# Mutating an antibody Fv against a bacterial MmcQ/YjbR family protein

The surface covered by this antibody, on a bacterial MmcQ/YjbR family DNA-binding protein, combined exposed loop tyrosines, basic residues on strands, and a short helix bearing an aspartate and a histidine. All structures here, like every gain, loss or tie in binding, were computed rather than measured.

Target sequence: MATRKLSLATIRRTVSALPGVEEGTSYGTPAWRYKGKLLARLHQDGRSVVLKVGNETRDHLLQAGSDTFFITDHYVSYPMVLARVDRLSAVDLKKLLLRAIETTQR

Starting Fv: VH: QVQLVQSGAEVKKPGSSVKVSCKASGGSLREFPVSWVRQAPGQGLEWMGWIDADAEVTNYAQKFQGRVIITADESSNTAYMELNSLKSEDTAVYYCAKMNFSLYSRRGGGLAFAFDIWGQGTMVTVSS VL: DIVLTQTPLSLPVSLGDQASISCRSSQSVLNREGDNLLHWYLQKPGQSPKLLIYKASNRASGVPDRFSGSGSGTDFTLKISRVEAEDLGVYFCSQTLHFSSITFGAGTKLELK

Predicted structure:
Amino acid sequence: MATRKLSLATIRRTVSALPGVEEGTSYGTPAWRYKGKLLARLHQDGRSVVLKVGNETRDHLLQAGSDTFFITDHYVSYPMVLARVDRLSAVDLKKLLLRAIETTQR
Amino acid sequence: QVQLVQSGAEVKKPGSSVKVSCKASGGSLREFPVSWVRQAPGQGLEWMGWIDADAEVTNYAQKFQGRVIITADESSNTAYMELNSLKSEDTAVYYCAKMNFSLYSRRGGGLAFAFDIWGQGTMVTVSS
Amino acid sequence: DIVLTQTPLSLPVSLGDQASISCRSSQSVLNREGDNLLHWYLQKPGQSPKLLIYKASNRASGVPDRFSGSGSGTDFTLKISRVEAEDLGVYFCSQTLHFSSITFGAGTKLELK
């Protein structure tokens, strides 16, 4: 199957299909929360999504060597990873968001 | 419109601690980090640290590491700054300030902020 | 830490004067995306600081156009084309290039002669 580059509209559609997820704002951009807990937000660079996946999952994704996942200086101490929307499929985004939901329910 | 309202003035003895509150209204502390900045009488401004309440992440200025504790209570929409082991040079007005990341971000820039909303300030006087 | 040096520390003026305040940074405050992370605040007597200029040259909401900011990298200027009584107070520059070490200049007091 061909993987398509994510657009903001596709990100919103993917996130809104998850039951119990609400859109809000964080750092002045769209953000998504499950039961009041942050899952994800759109980064100001317009080309990345920030995903609150927890430290273990973040470290695993970073160590895998993919160009898709990275962090910046601000996020060094955060349980979050950044993902390039031009390298992330909607299927992978959904999997990561479901993982983030599981993390917030612990 | 976001507003930040701080607790009242305090008089403290050397060696004690102070905890200043900063209640947000018109916006949620989940949406923006808050900094604490102090100003000794007749002096300039000195950044102490910030909290991102949503992520439960803090960052402290090196000068205050080990003496300052910044916390937030999302249910009351209130941030707190606690300063321990007070000395006379800690006499200052203490401000909370909103970190606004939305002031200008057109062509996909990195994270940038300025302090757009400040609390009214809390005078803390440390004297024997 | 990035040191911000403001000159002058005191600027006596008459109402209607043009005023110019300098802020010099010990390191460039230009980020990778080309933004100068240098901001200006005004603190009027008895008040908390208020944002005037962000990212070197952008006026905050409600700030009159007699205020202008310029500069890049290490050298920055705030200008007031025609000083009014409400402009009196202390002006601070601030940098936010590194989120773990935010700093302020010592301030410039704009006061009547």
């Amino acid at each position: 199957m061909a993987t398509r580059k994510l657009s903001l509209a596709t990100i919103r559609r993917t996130v809104s299909a998850l039951p119990g997820v609400e859109e809000g704002t964080s750092y002045g951009t769209p953000a998504w929360r499950y039961k009041g807990k942050l899952l994800a937000r759109l980064h100001q660079d317009g080309r990345s999504v920030v995903l609150k996946v927890g430290n273990e999952t973040r470290d695993h994704l970073l160590q895998a060597g993919s160009d898709t996942f990275f962090i910046t200086d601000h996020y060094v101490s955060y349980p979050m990873v950044l993902a390039r929307v031009d390298r992330l499929s909607a299927v992978d985004l959904k999997k990561l968001l479901l993982r983030a939901i599981e993390t917030t329910q612990r | 419109q976001v507003q930040l309202v701080q607790s009242g003035a305090e008089v403290k003895k050397p060696g004690s601690s102070v905890k200043v509150s900063c209640k947000a209204s018109g916006g949620s502390l989940r949406e923006f980090p808050v900094s604490w900045v102090r100003q000794a009488p007749g002096q300039g401004l000195e950044w102490m640290g910030w909290i991102d309440a949503d992520a439960e992440v803090t960052n402290y200025a090196q000068k205050f590491q080990g003496r300052v504790i910044i916390t937030a209570d999302e249910s009351s929409n209130t941030a707190y700054m606690e300063l321990n082991s007070l000395k006379s040079e800690d006499t200052a007005v203490y401000y909370c300030a909103k970190m606004n990341f939305s002031l200008y971000s057109r062509r996909g820039g990195g994270l940038a902020f300025a302090f757009d909303i400040w609390g009214q300030g809390t005078m803390v006087t440390v004297s024997s | 830490d990035i040191v911000l040096t403001q000159t002058p520390l005191s600027l006596p003026v008459s109402l209607g004067d043009q005023a110019s305040i300098s802020c010099r940074s010990s390191q460039s405050v230009l980020n990778r995306e080309g933004d100068n992370l240098l901001h200006w605040y005004l603190q009027k007597p008895g008040q908390s600081p208020k944002l005037l200029i962000y990212k070197a040259s952008n006026r905050a909401s409600g700030v009159p156009d007699r205020f202008s900011g310029s500069g890049s990298g290490t050298d920055f200027t705030l200008k007031i084309s025609r000083v009014e009584a409400e402009d009196l107070g202390v002006y601070f520059c601030s940098q936010t290039l590194h989120f773990s070490s935010i700093t302020f200049g010592a301030g410039t007091k704009l006061e009547l002669k």

The prefixes H: and L: mark the antibody's heavy and light chains, each numbered sequentially, and unprefixed residues belong to the target. Each trial was built on and compared with the current lead, initially the starting Fv.

Trial 1. H:F101P replaced a CDR-H3 phenylalanine that rested against Y27. The variant ranked lower and was dropped. Proline still touched Y27, but H:W50 left H74 and H:G109 lost its backbone hydrogen bond to D45. Proline's constrained backbone may have reshaped the loop, at a cost that new contacts elsewhere did not repay.

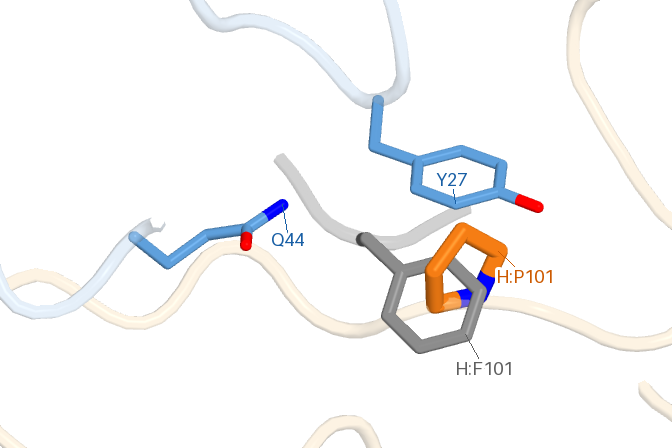
H:F101P near Y27 and Q44, with the old side chain gray, the new one orange and target residues blue. Each close-up shows one of several predicted models, with close polar atoms joined by dashes; a bond that most other predictions lack is treated as absent in the text.

Trial 2. H:F113V shrank a CDR-H3 residue that had no stable contact with the target. Computed binding went down sharply, and phenylalanine stayed. The variant could not be placed reliably, so a role for the ring in supporting the loop was only a conjecture.

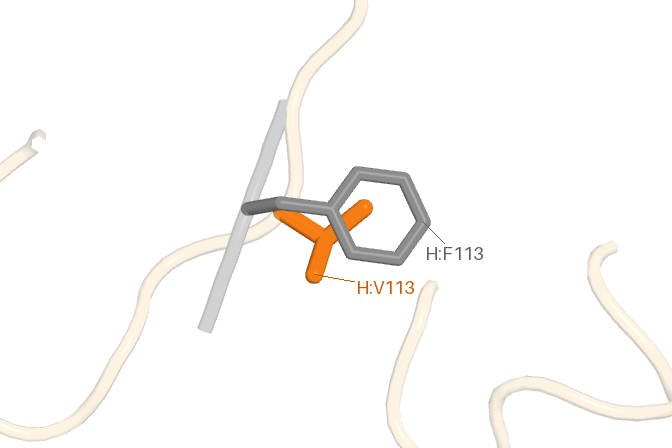
H:F113V laid onto the earlier design's pose, with no target residue near enough to draw.

Trial 3. H:F101P + L:N31S + L:F99L altered the phenylalanine against Y27, a CDR-L1 asparagine without a steady partner, and a CDR-L3 phenylalanine against H74. The combination ranked higher and became the current lead. In a shifted pose, L:L99 still met H74, L:S31 grazed D73, and H:P101 made no lasting contact. CDR-H2 gained hydrogen bonds to L38 and K52, while CDR-H1 lost those to R33 and Y27. The new seating probably helped, but no single mutation could be credited.

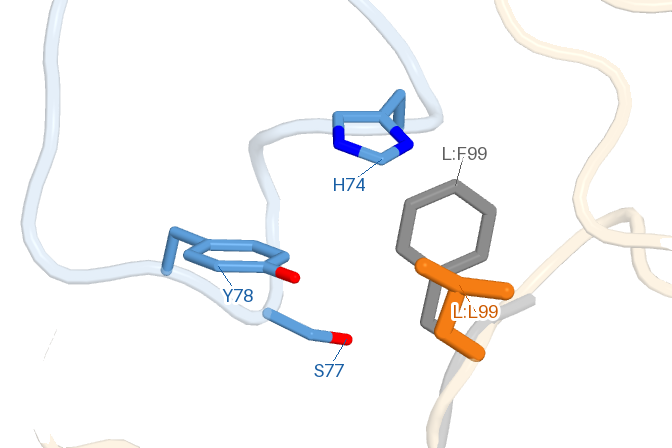
L:F99L near H74, S77 and Y78, with the old binder laid onto the new pose.

Trial 4. H:G110N + L:S31Y + L:H98W enlarged three residues, of which only the serine had reached the target, brushing D73. This design ranked far lower and was discarded. No dependable pose emerged to explain why, though the added bulk may have crowded the loops.

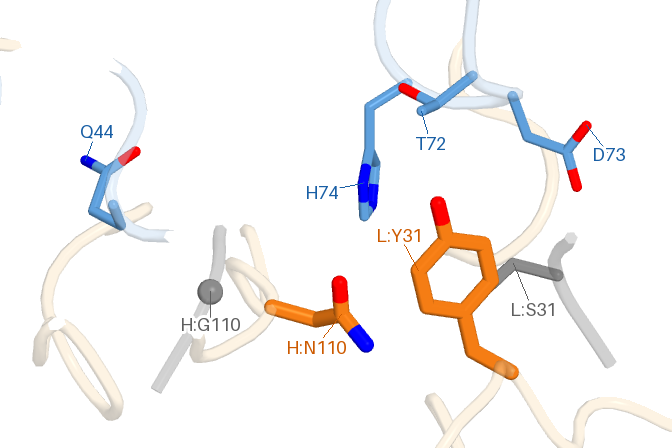
L:S31Y and H:G110N with Q44, T72, D73 and H74.

Trial 5. H:A55E + H:F113G + L:S31D changed an alanine that touched Y78 and bonded to K52 through its backbone, a phenylalanine now lying against Y27 and H74, and the serine beside D73. Computed binding went down, and the current lead stood. The pose moved, with H:E55 packing broadly and hydrogen bonding to Y75. However, glycine gave up the aromatic contacts, and L:D31 brought negative charge close to D73. Either could have outweighed the glutamate's gains.

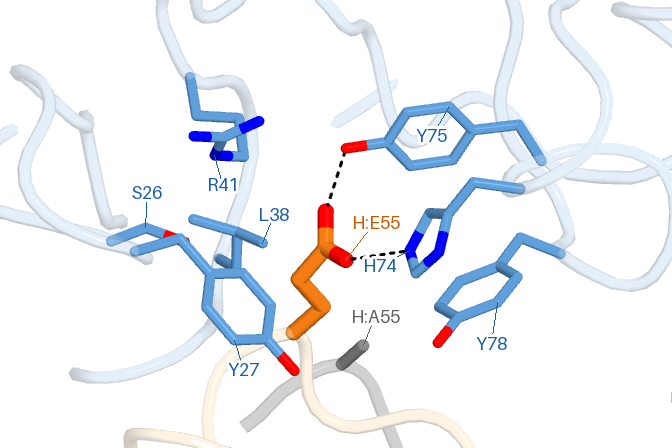
H:A55E among target residues including Y27, L38, R41, Y75 and Y78.

Trial 6. L:H98Q exchanged a CDR-L3 histidine that lacked a steady target partner. The ranking was essentially unchanged, and the mutation was not kept. Glutamine found no partner either, suggesting that neither side chain contributed much.

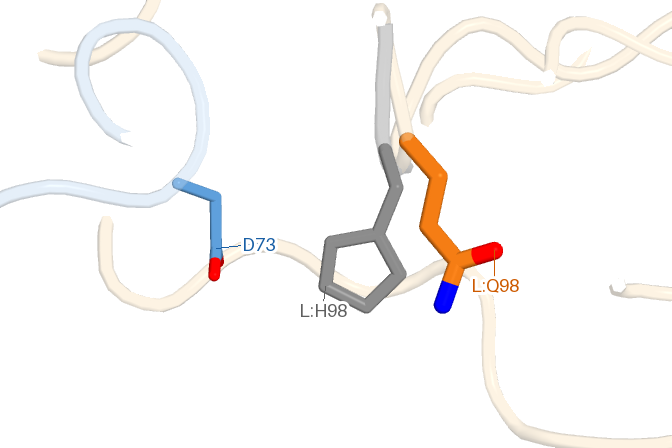
L:H98Q shown with D73.

Trial 7. H:E31D + H:D54E + H:L103F replaced a glutamate grazing Y27, an aspartate with a salt bridge to R33 and a backbone hydrogen bond to L38, and a leucine without stable contacts. The variant ranked lower and was set aside. H:D31 still grazed Y27, and H:F103 reached H43 and Y75. H:E54 kept the salt bridge but traded the L38 bond for packing, while H:F113 left Y27. These losses were plausible causes, though the mutations were not separated.

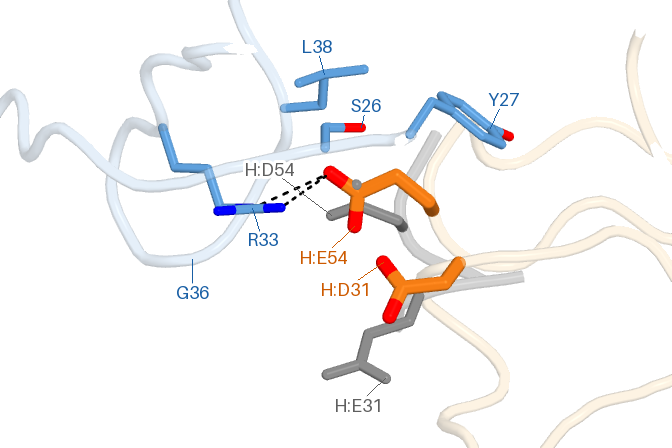
H:D54E and H:E31D with S26, Y27, R33, G36 and L38.

Trial 8. L:L99D put a carboxylate in place of the leucine against H74. Computed binding went down steeply, so leucine remained. Aspartate hydrogen bonded to S77 instead, and H:D54 lost its backbone bond to L38. A polar contact apparently could not replace nonpolar cover over the histidine ring.

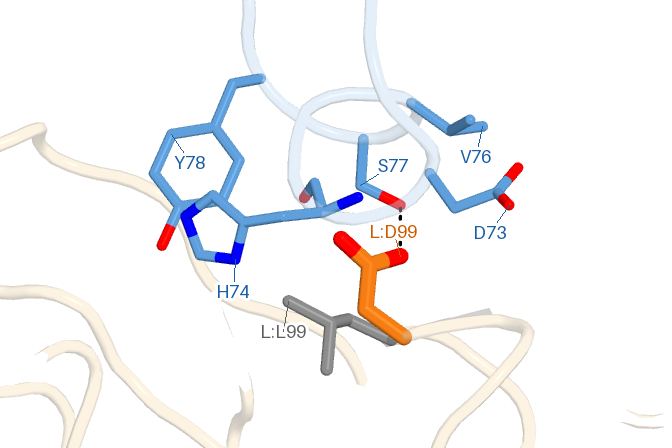
L:L99D with D73, H74, V76, S77 and Y78.

Trial 9. H:S102A + H:A112V changed two CDR-H3 residues, a serine just reaching Y27 and an alanine with no persistent contact. Computed binding went up, and both mutations were carried forward. Neither new side chain engaged the target. Elsewhere, H:N59 and L:S100 gained hydrogen bonds to S77, and H:D52 lost one to Y27. The benefit was presumably indirect, perhaps arising from packing within the antibody.

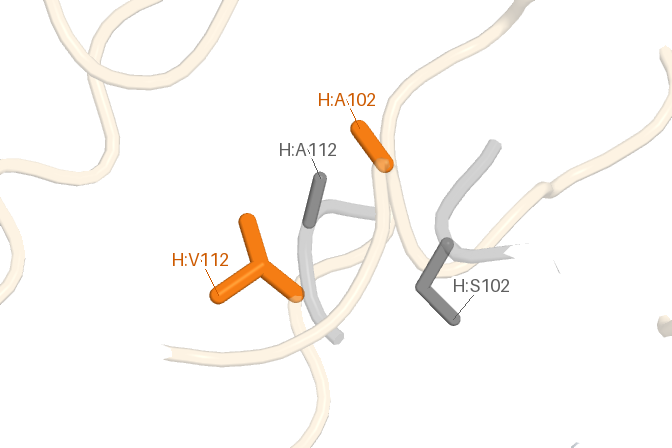
H:S102A and H:A112V, with the old binder laid onto the new pose and no target residue close enough to show.

Trial 10. H:V57M lengthened a CDR-H2 valine nestled against Y78 and P79. It ranked far lower and was rejected. Methionine retained only P79, and the bond from L:S100 to S77 disappeared. Compact, branched valine seemed to fit beside the tyrosine as a long, flexible chain could not.

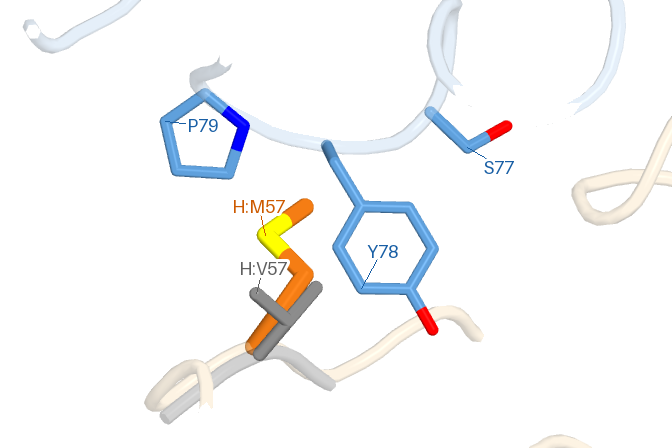
H:V57M beside S77, Y78 and P79.

Trial 11. H:E56W + H:N59Q replaced a glutamate that lay along K37 and formed a salt bridge with K52, and an asparagine bonded to the S77 backbone. Computed binding went far down, and neither was kept. Glutamine preserved its bond and tryptophan still touched K37, but the salt bridge was gone, as was the L:S100 bond to S77. Removing an acid near two lysines was a likely, though not isolated, cause.

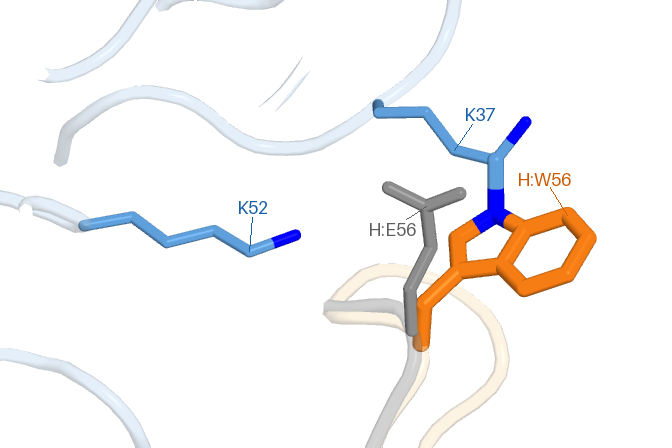
H:E56W beside K37 and K52.

Trial 12. L:L37V shortened a CDR-L1 leucine that made no regular contact with the target. The variant ranked higher and took over as the current lead. Valine made none either, so the contacts left the gain unexplained.

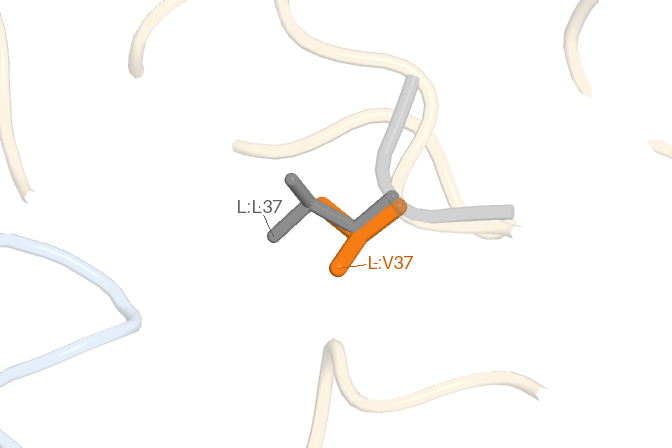
L:L37V, with no target residue within drawing distance.

Trial 13. L:L99I swapped the leucine on H74 for its isomer. The design ranked far lower, and leucine was retained. Isoleucine lay against S77 and Y78 instead, H:L111 lost its backbone hydrogen bond to H74, and L:S31 came away from D73. As with aspartate, leaving H74 accompanied a large drop, suggesting that shape mattered here as well as hydrophobicity.

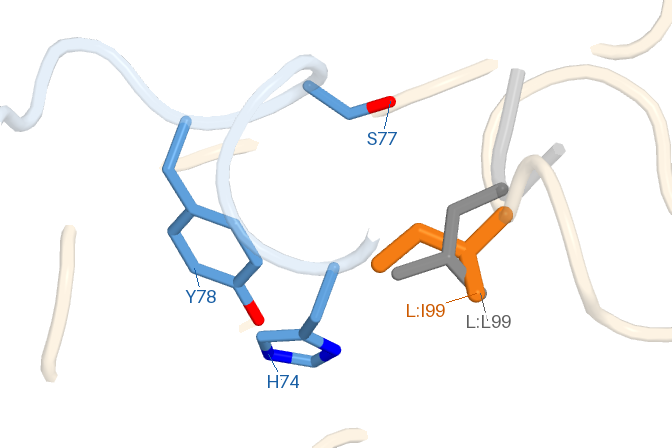
L:L99I with H74, S77 and Y78.

Trial 14. H:D52L removed a CDR-H2 aspartate that both touched Y78 and hydrogen bonded to it. Computed binding went down by a wide margin, leaving the current lead in place. Leucine only skimmed Y27 and Y78, and H:A55 and H:V57 also lost Y78, although L:H98 gained contact with D73. The aspartate's bond had probably held the tyrosine against the rest of the loop.

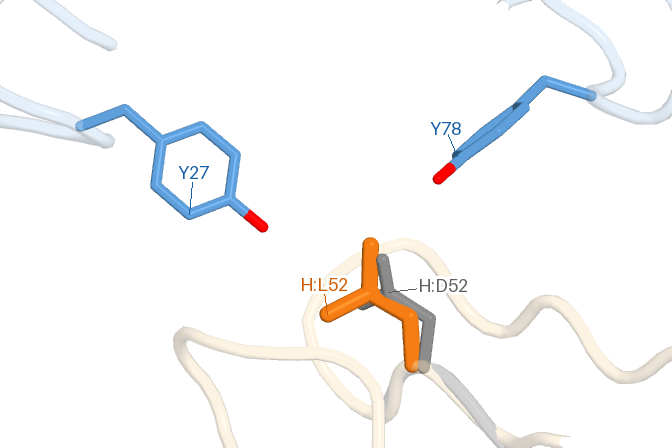
H:D52L with Y27 and Y78.

Trial 15. H:D54P + L:R32K + L:E33Y altered the aspartate bonded to R33 and L38, an arginine holding D73 by a salt bridge and a backbone hydrogen bond, and a glutamate touching T72 near D73. The variant ranked far lower and was not adopted. Its pose was too uncertain to assign contacts. Proline lacks both a charge and a backbone NH, which may have disrupted the R33 and L38 bonds, but the light-chain mutations could also have contributed.

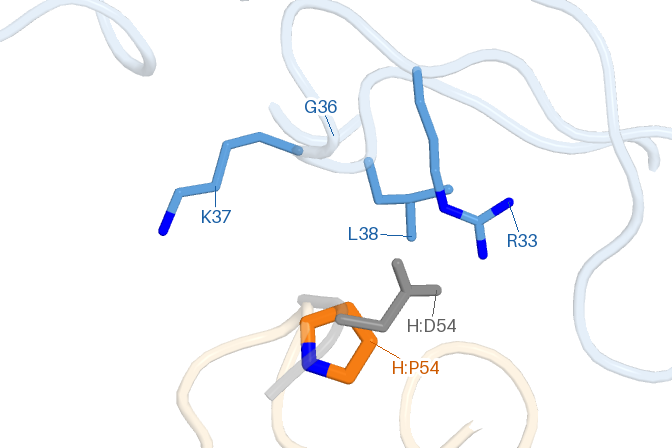
H:D54P with R33, G36, K37 and L38.

The best design overall came from trial 12 and carried H:F101P + H:S102A + H:A112V + L:N31S + L:L37V + L:F99L. It ranked far higher than the start, with a confidently predicted interface.

Final Fv: VH: QVQLVQSGAEVKKPGSSVKVSCKASGGSLREFPVSWVRQAPGQGLEWMGWIDADAEVTNYAQKFQGRVIITADESSNTAYMELNSLKSEDTAVYYCAKMNPALYSRRGGGLVFAFDIWGQGTMVTVSS VL: DIVLTQTPLSLPVSLGDQASISCRSSQSVLSREGDNVLHWYLQKPGQSPKLLIYKASNRASGVPDRFSGSGSGTDFTLKISRVEAEDLGVYFCSQTLHLSSITFGAGTKLELK

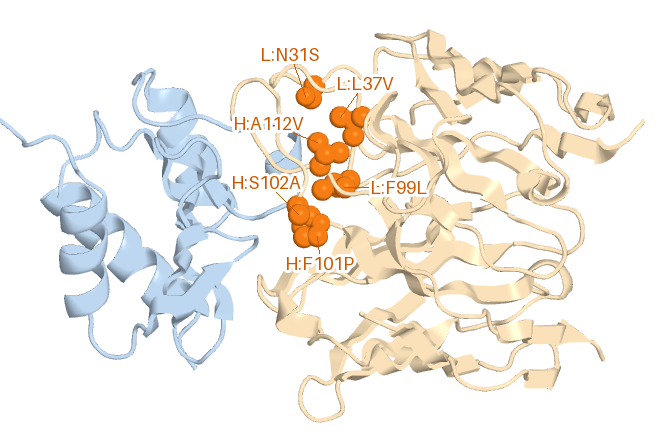
The final complex, with the target pale blue, the binder pale orange and side chains differing from the start as orange spheres.

Against this target, the predictions favored an acidic, closely fitted CDR-H2. H:D54 paired with R33 and H:E56 with K52, joined by framework H:E74 at K37. Y78 took a hydrogen bond from H:D52 and packing from H:W50 and the small side chains of H:A55 and H:V57. The Y27 and H74 rings were covered by hydrophobic H:L111 and aromatic H:F113, with H:P101 on Y27 and leucine at L:99 on H74. D73 was met by positive L:R32 and small, neutral L:S31.

Modest nonpolar substitutions away from direct contact also raised computed binding. The predictions argued against a nonpolar replacement at H:52, a longer chain at H:57, a smaller one at H:113, and residues at L:99 that abandoned H74. Less certainly, because the mutations came in groups, they disfavored removing the acids at H:54 and H:56 or adding bulk or negative charge beside D73.